Scientist: The target is a cold-shock protein from Microvirga.

Target sequence: MDHRFQIGQLVRPRETLLENTGIYEILRQLPSGPDGEPLYRIKAASGPVQRVVREADLLPASGSSRVAG

Starting binder: MNLKKKGSFSSKEAWETALEIIFAVALEELEREKGPVSKYSDEDIERVIRRNKDKFIKMLSKYVSKEEFLRHLDVLIEVVAAQIFSLQ

The two are predicted to dock like this:
């Protein structure tokens, strides 16, 4: 099973997570969780917060909402 | 899917209890040895948790077997480390 997100990539937690305000960076791709699911260690882009989350709990940040000019 | 589960760390209460115990012990020892969280590395946290492995196995024996604890130890270390660094 491949990890979908790369180290250094910006991600957002899915909207349903309680502490999902802001953007996080992938610090590590973890080898596997107890159920074999892909896991990540992530760090808030600003501040010290870190979490271990499942791949299914993450979305790409895709931060540029666009620029028209 | 109808998968059979072993009734150990599938309990959220057992998992959370393990994390609380490991966090408390590791943080106490790290504060004593290195002081503030800004001085810790991932390697420091892993080392402190692993050297207390037998203590954790005994403290958690009512919740999980030794084999199951060891099987999940790597993930427990990562979760505790993330929690410790979040204290900054």
């Amino acid at each position: 099973m491949d990890h979908r997100f790369q180290i250094g990539q910006l991600v957002r937690p899915r909207e349903t997570l309680l502490e999902n305000t802001g953007i996080y960076e992938i610090l590590r791709q973890l080898p596997s969780g107890p159920d074999g699911e892909p896991l990540y260690r992530i760090k808030a882009a600003s501040g010290p917060v870190q979490r271990v989350v499942r791949e299914a709990d993450l979305l790409p940040a895709s931060g540029s909402s666009r620029v028209a000019g | 899917m109808n998968l059979k589960k072993k009734g150990s760390f599938s309990s959220k209460e057992a998992w959370e209890t393990a994390l609380e115990i490991i966090f408390a012990v590791a943080l106490e020892e790290l504060e004593r040895e290195k002081g503030p969280v800004s001085k810790y590395s991932d390697e420091d946290i892993e080392r402190v948790i692993r050297r207390n492995k037998d203590k954790f196995i005994k403290m958690l024996s009512k919740y999980v077997s030794k084999e199951e604890f060891l099987r999940h130890l790597d993930v427990l270390i990562e979760v505790v480390a993330a929690q410790i660094f979040s204290l900054q």

Colleague: Every structure and effect on binding here is computed, not measured.

Scientist: The first round substitutes E to K at binder position 78. In helix 4, E78 forms salt bridges with target R28 and R41 and rests against L30. Would that push predicted affinity up or down?

Colleague: Far down, and no reliable binding pose emerges. Lysine probably replaces attraction to the two arginines with repulsion.

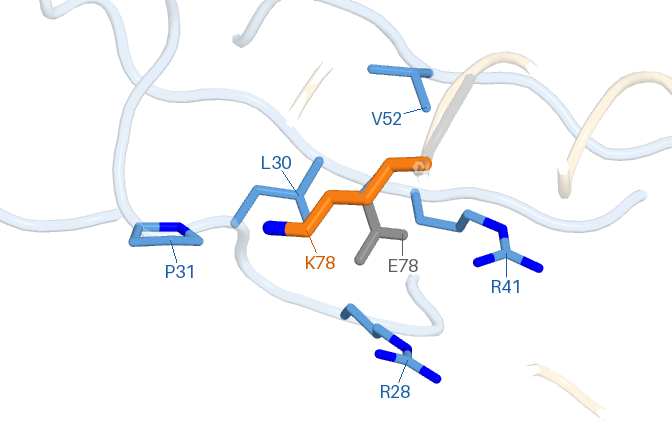
E to K at 78 on the earlier pose, near target R28 and R41, with the old side chain gray, the new orange and target residues blue. These views use one predicted model apiece and draw its polar contacts as dashes; the discussion ignores those that don't recur across predictions.

Scientist: Binder A82, on the same helix, sits against target Q50 and R51. Is A to G at position 82 predicted to bind better?

Colleague: No, much worse, with no dependable pose. Glycine removes the contacting methyl group and may loosen the helix.

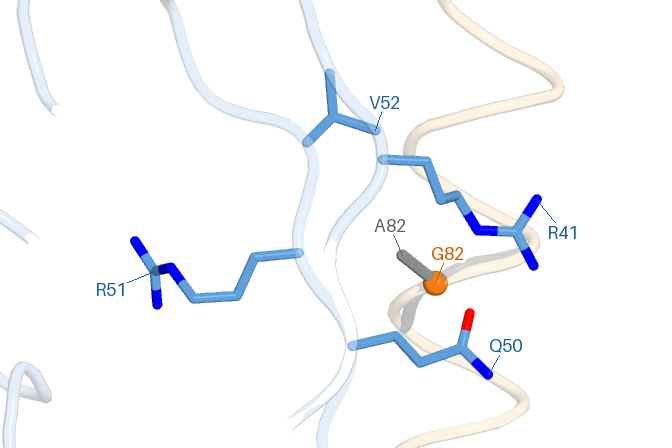
A to G at 82 on the earlier pose, beside target Q50 and R51.

Scientist: Does E to W at position 78, replacing the partner of target R28 and R41, improve predicted binding?

Colleague: No, it is a large regression, and the placement becomes uncertain. Tryptophan is bulky and has no side-chain oxygen to accept the arginines' hydrogen bonds, which may explain it.

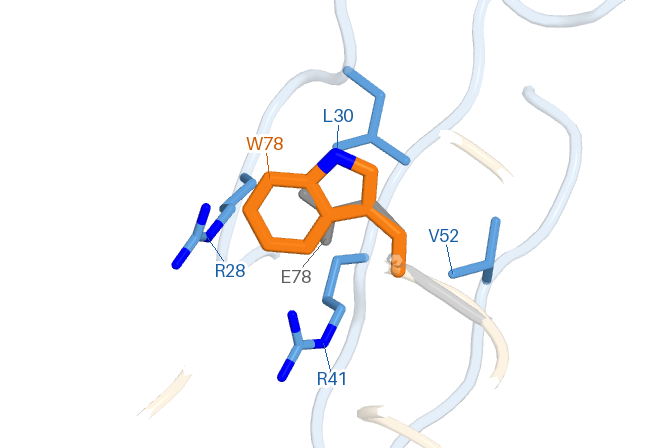
E to W at 78 on the earlier pose, near target R28, L30 and R41.

Scientist: This round combines D to S at position 42, H to F at 72 and V to L at 75. Binder D42, in helix 3, pairs with target R28 and R41, while H72 and V75, in helix 4, touch P34 and L39 respectively. Does predicted affinity rise or fall?

Colleague: It falls sharply, leaving no trustworthy pose. Losing the salt bridges is a plausible cause, but the three substitutions can't be separated.

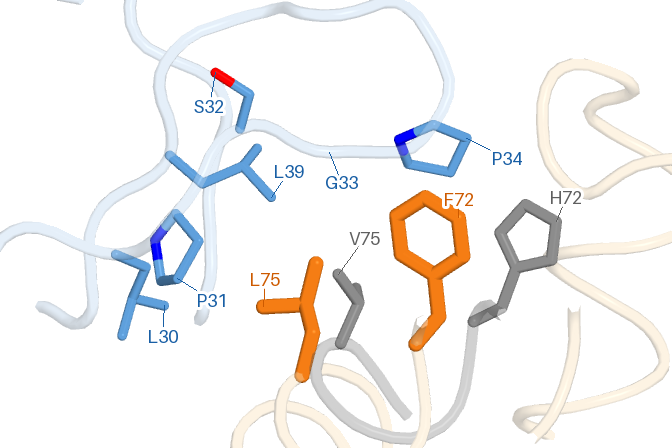
V to L at 75 and H to F at 72, near target P34 and L39.

Scientist: Binder F85, late in helix 4, lies against target R41 and Q50. Is F to Q at position 85 the better predicted binder?

Colleague: No, far worse, and it has no convincing pose. A flat ring probably covers those long side chains better than flexible, polar glutamine can.

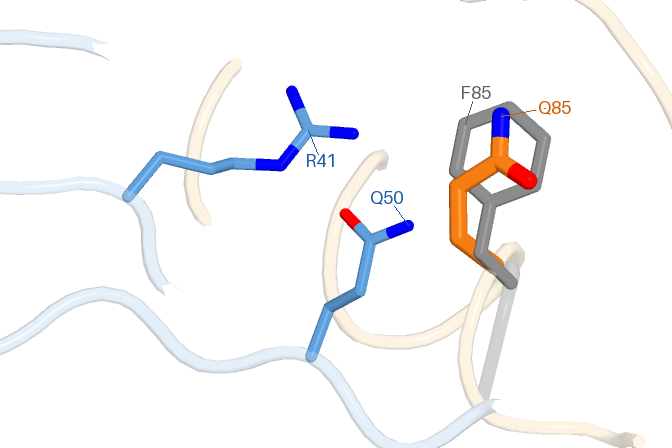
F to Q at 85 on the earlier pose, beside target R41 and Q50.

Scientist: Binder D74, in helix 4, has no consistent target contact. Does D to E at position 74 improve predicted binding?

Colleague: Yes, and this becomes the running best. E74 touches target P31, and binder E78 gains packing against R28. The extra methylene seems to supply reach while preserving the charge.

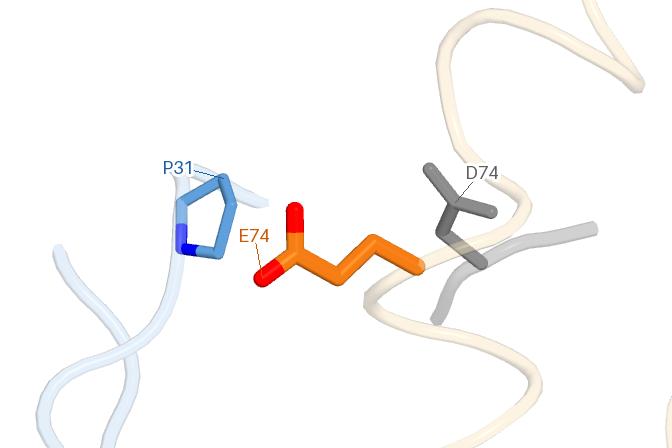
D to E at 74, beside target P31.

Scientist: On that background, take E to A at position 78, where glutamate touches target L30 and pairs with R28 and R41. Up or down for predicted affinity?

Colleague: Steeply down, with no settled pose. Alanine adds neither bulk nor positive charge, so simply losing the arginines' polar partner appears costly.

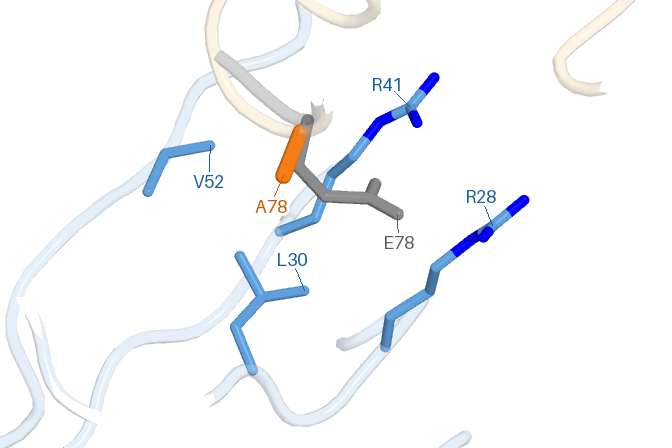
E to A at 78 on the earlier pose, near target R28, L30 and R41.

Scientist: Binder S86, near the end of helix 4, hydrogen-bonds to the backbone of target Q50. Is S to V at position 86 predicted to do better?

Colleague: No, much worse, and the pose is unreliable. Valine has no hydroxyl for that bond, which is the likely problem.

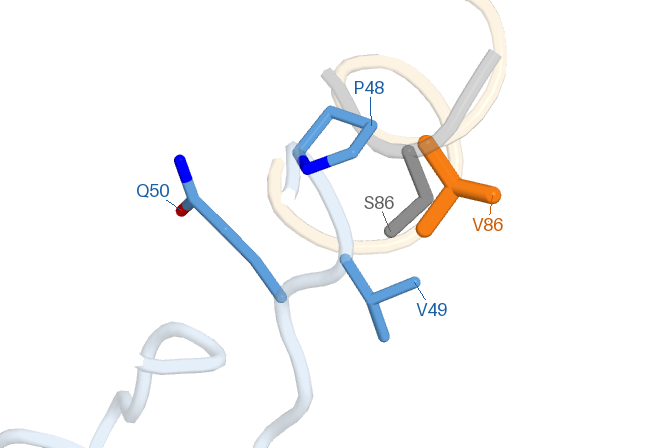
S to V at 86, near target P48, V49 and Q50.

Scientist: Binder H72 rests on target loop residues G33 and P34. Is H to Y at position 72 a predicted improvement?

Colleague: Yes, giving a new running best. Y72 touches the same two residues, so the contacts alone don't explain it. Its larger ring may cover the proline and glycine more fully.

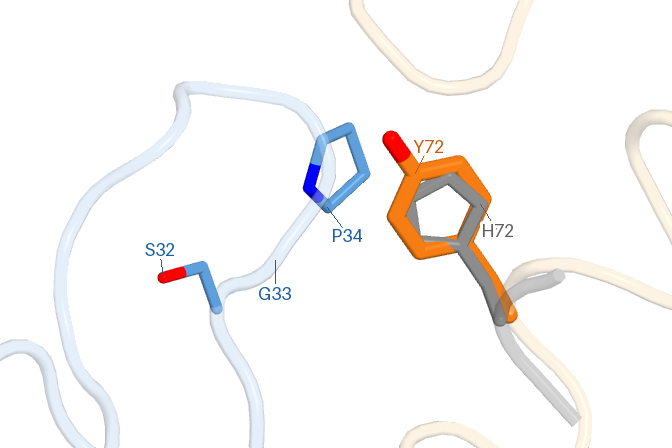
H to Y at 72, beside target G33 and P34.

Scientist: Next come W to F at position 15, E to K at 78 and Q to W at 88. Binder W15, in helix 2, touches target P34, E78 pairs with both arginines, and terminal Q88 grazes P48. Which way does predicted affinity move?

Colleague: Far down, with no credible pose. K78 alone was already very damaging in the predictions, so this says little about the other two substitutions.

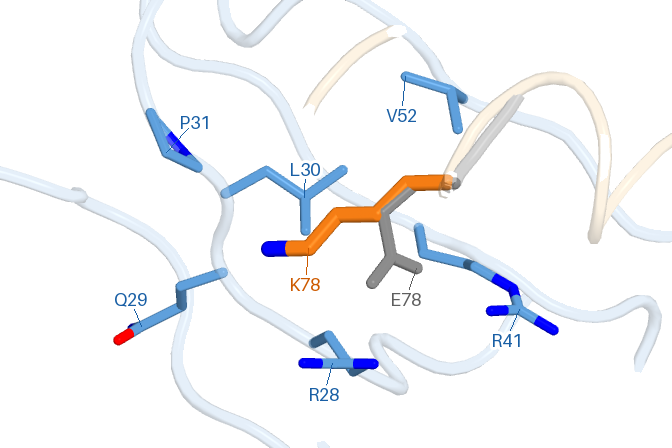
E to K at 78 on the earlier pose, near target R28, L30 and R41.

Scientist: Consider F to Y at position 85, S to A at 86 and Q to D at 88. Binder F85 lies on target Q50, S86 bonds to its backbone, and Q88 brushes P48. Is this predicted to bind better?

Colleague: No, far worse. Y85 still meets Q50 and D88 still brushes P48, but A86 has no steady contact. The lost hydrogen bond fits the valine result, though this round doesn't isolate it.

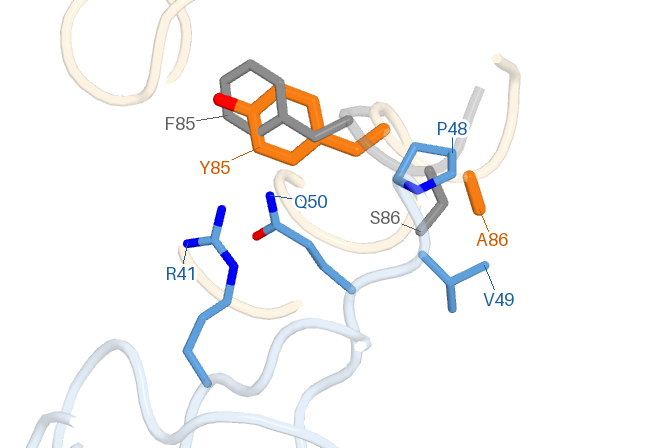
F to Y at 85 and S to A at 86, near target P48 and Q50.

Scientist: Binder A81, within helix 4, only skims target R41. Does A to P at position 81 improve the prediction?

Colleague: No, it is a major regression, although the faint contact remains. Proline lacks a backbone NH and probably distorts the helix carrying most of the interface.

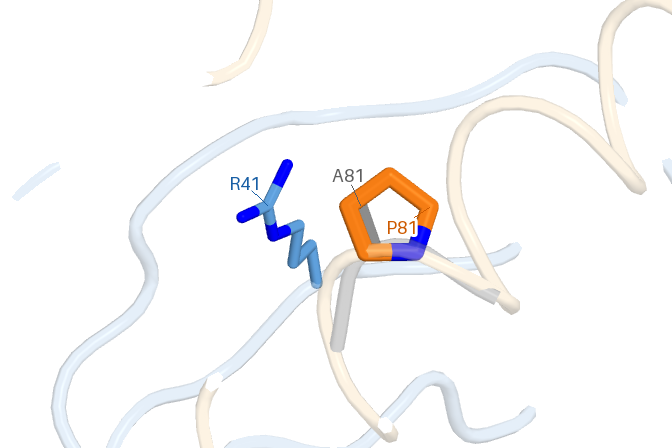
A to P at 81, beside target R41.

Scientist: Binder S10, in helix 1, makes marginal contact with target P34. Does S to R at position 10 raise or lower predicted affinity?

Colleague: Neither, it seems, so the running best stands. R10 does lie against P34, but that added contact apparently contributes little.

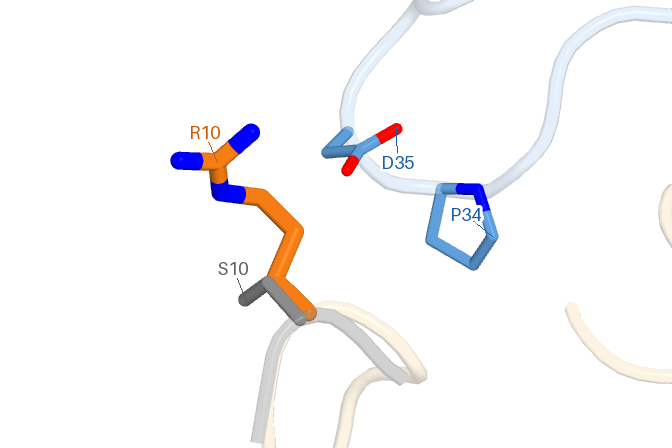
S to R at 10, near target P34 and D35.

Scientist: Now take S to G at position 10, E to K at 31 and E to N at 78. Binder S10 grazes target P34, E31 in helix 2 has no regular contact, and E78 holds its salt bridges to R28 and R41. Is this the better predicted binder?

Colleague: Yes, and all three enter the running best. G10 still grazes P34, and K31 makes no steady contact. N78 hydrogen-bonds to both arginines and lies against L30 and R41. Its amide oxygen can accept hydrogen bonds, unlike the side chains of K, W or A, which suggests an acceptor matters more here than negative charge. Still, no single substitution can take the credit.

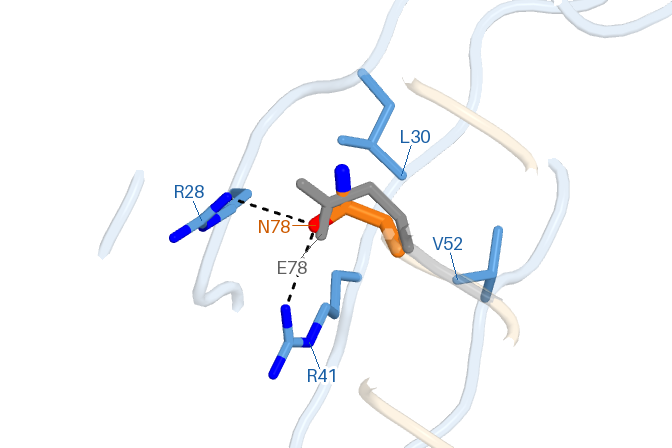
E to N at 78, near target R28, L30 and R41.

Scientist: Binder V79, in helix 4, nestles against target V52. Does V to I at position 79 improve predicted binding?

Colleague: No, it is neither better nor worse, so valine stays. I79 keeps the V52 contact, and either branched hydrophobic side chain seems to serve.

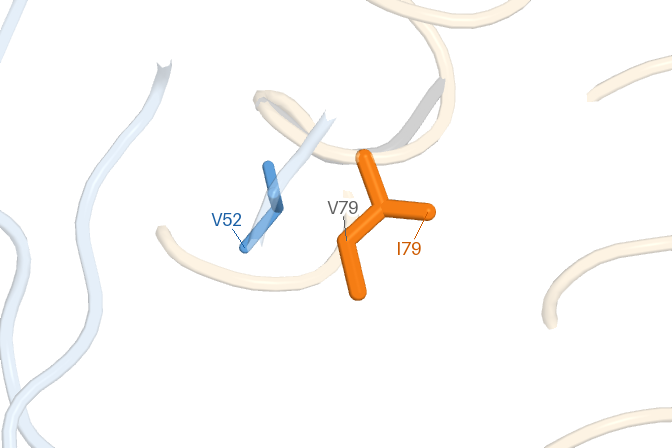
V to I at 79, beside target V52.

Scientist: What about Y to I at position 72, A to H at 82 and Q to M at 88? Binder Y72 covers target G33 and P34, A82 meets Q50 and R51, and Q88 now rests on P48. Does predicted affinity go up or down?

Colleague: Far down, with no reliable pose. Histidine may crowd the space alanine fills, and isoleucine gives up the ring at 72, but their effects are entangled with the third substitution.

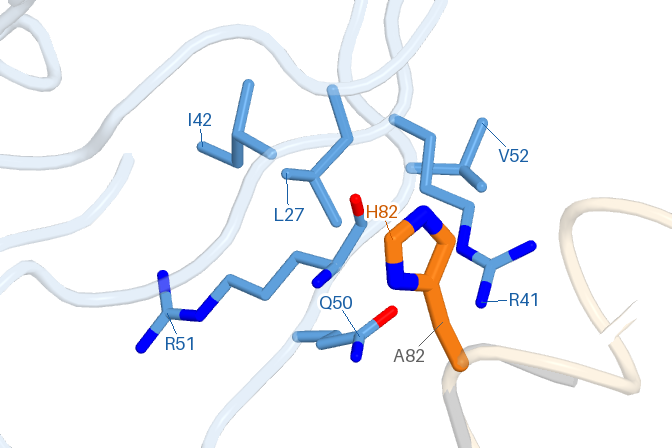
A to H at 82 on the earlier pose, near target Q50, R51 and V52.

Scientist: Binder V64 sits in a loop with no lasting target contact. Is V to A at position 64 predicted to be better?

Colleague: No, comparable, and the running best is unchanged. A64 also stays clear of the target, probably why it matters so little.

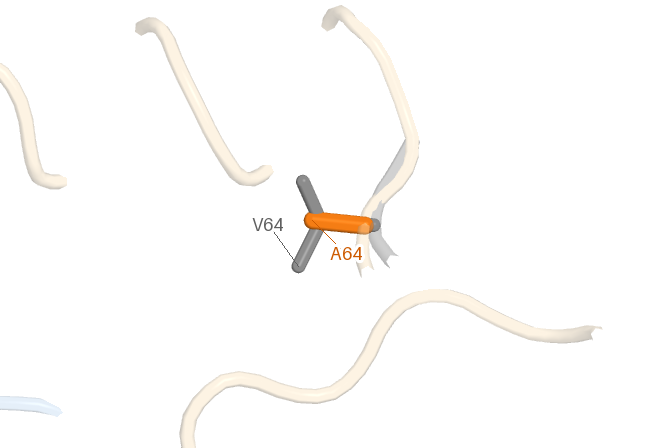
V to A at 64, with no target residue near enough to draw.

Scientist: Which design is best overall, and what does this target want?

Colleague: The best carries G10, K31, Y72, E74 and N78. It is predicted to bind far better than the start, with a confidently modelled interface.

Final binder: MNLKKKGSFGSKEAWETALEIIFAVALEELKREKGPVSKYSDEDIERVIRRNKDKFIKMLSKYVSKEEFLRYLEVLINVVAAQIFSLQ

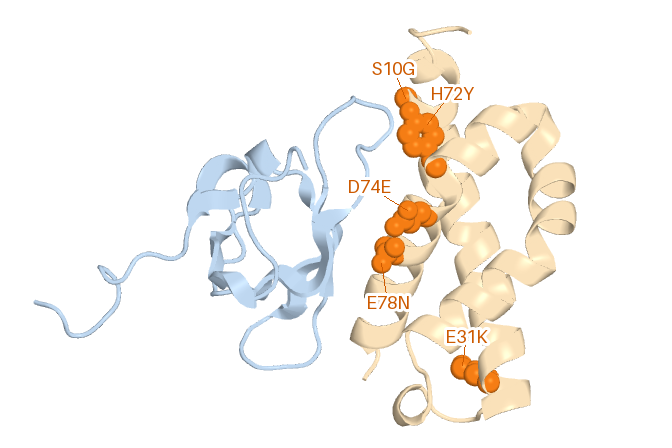
The final complex, with the target pale blue, the binder pale orange and side chains that differ from the start as orange spheres.

Colleague: The predictions favor an unbroken helix 4 laid across the target's strands. Target R28 and R41 take oxygen-bearing partners, here binder D42 and either N or E at 78. The target's P31 to P34 loop suits the longer E74 and aromatic Y72, with binder F9 and W15 also resting on P34.

Binder V75 supplies hydrophobic contact with target P31 and L39, and V or I at 79 does so with V52. Around target Q50, the predictions favor small A82, the ring of F85 and the hydroxyl of S86. They argue against K, W or A at 78, proline at 81, glycine at 82, glutamine at 85 and losing the backbone hydrogen bond at 86.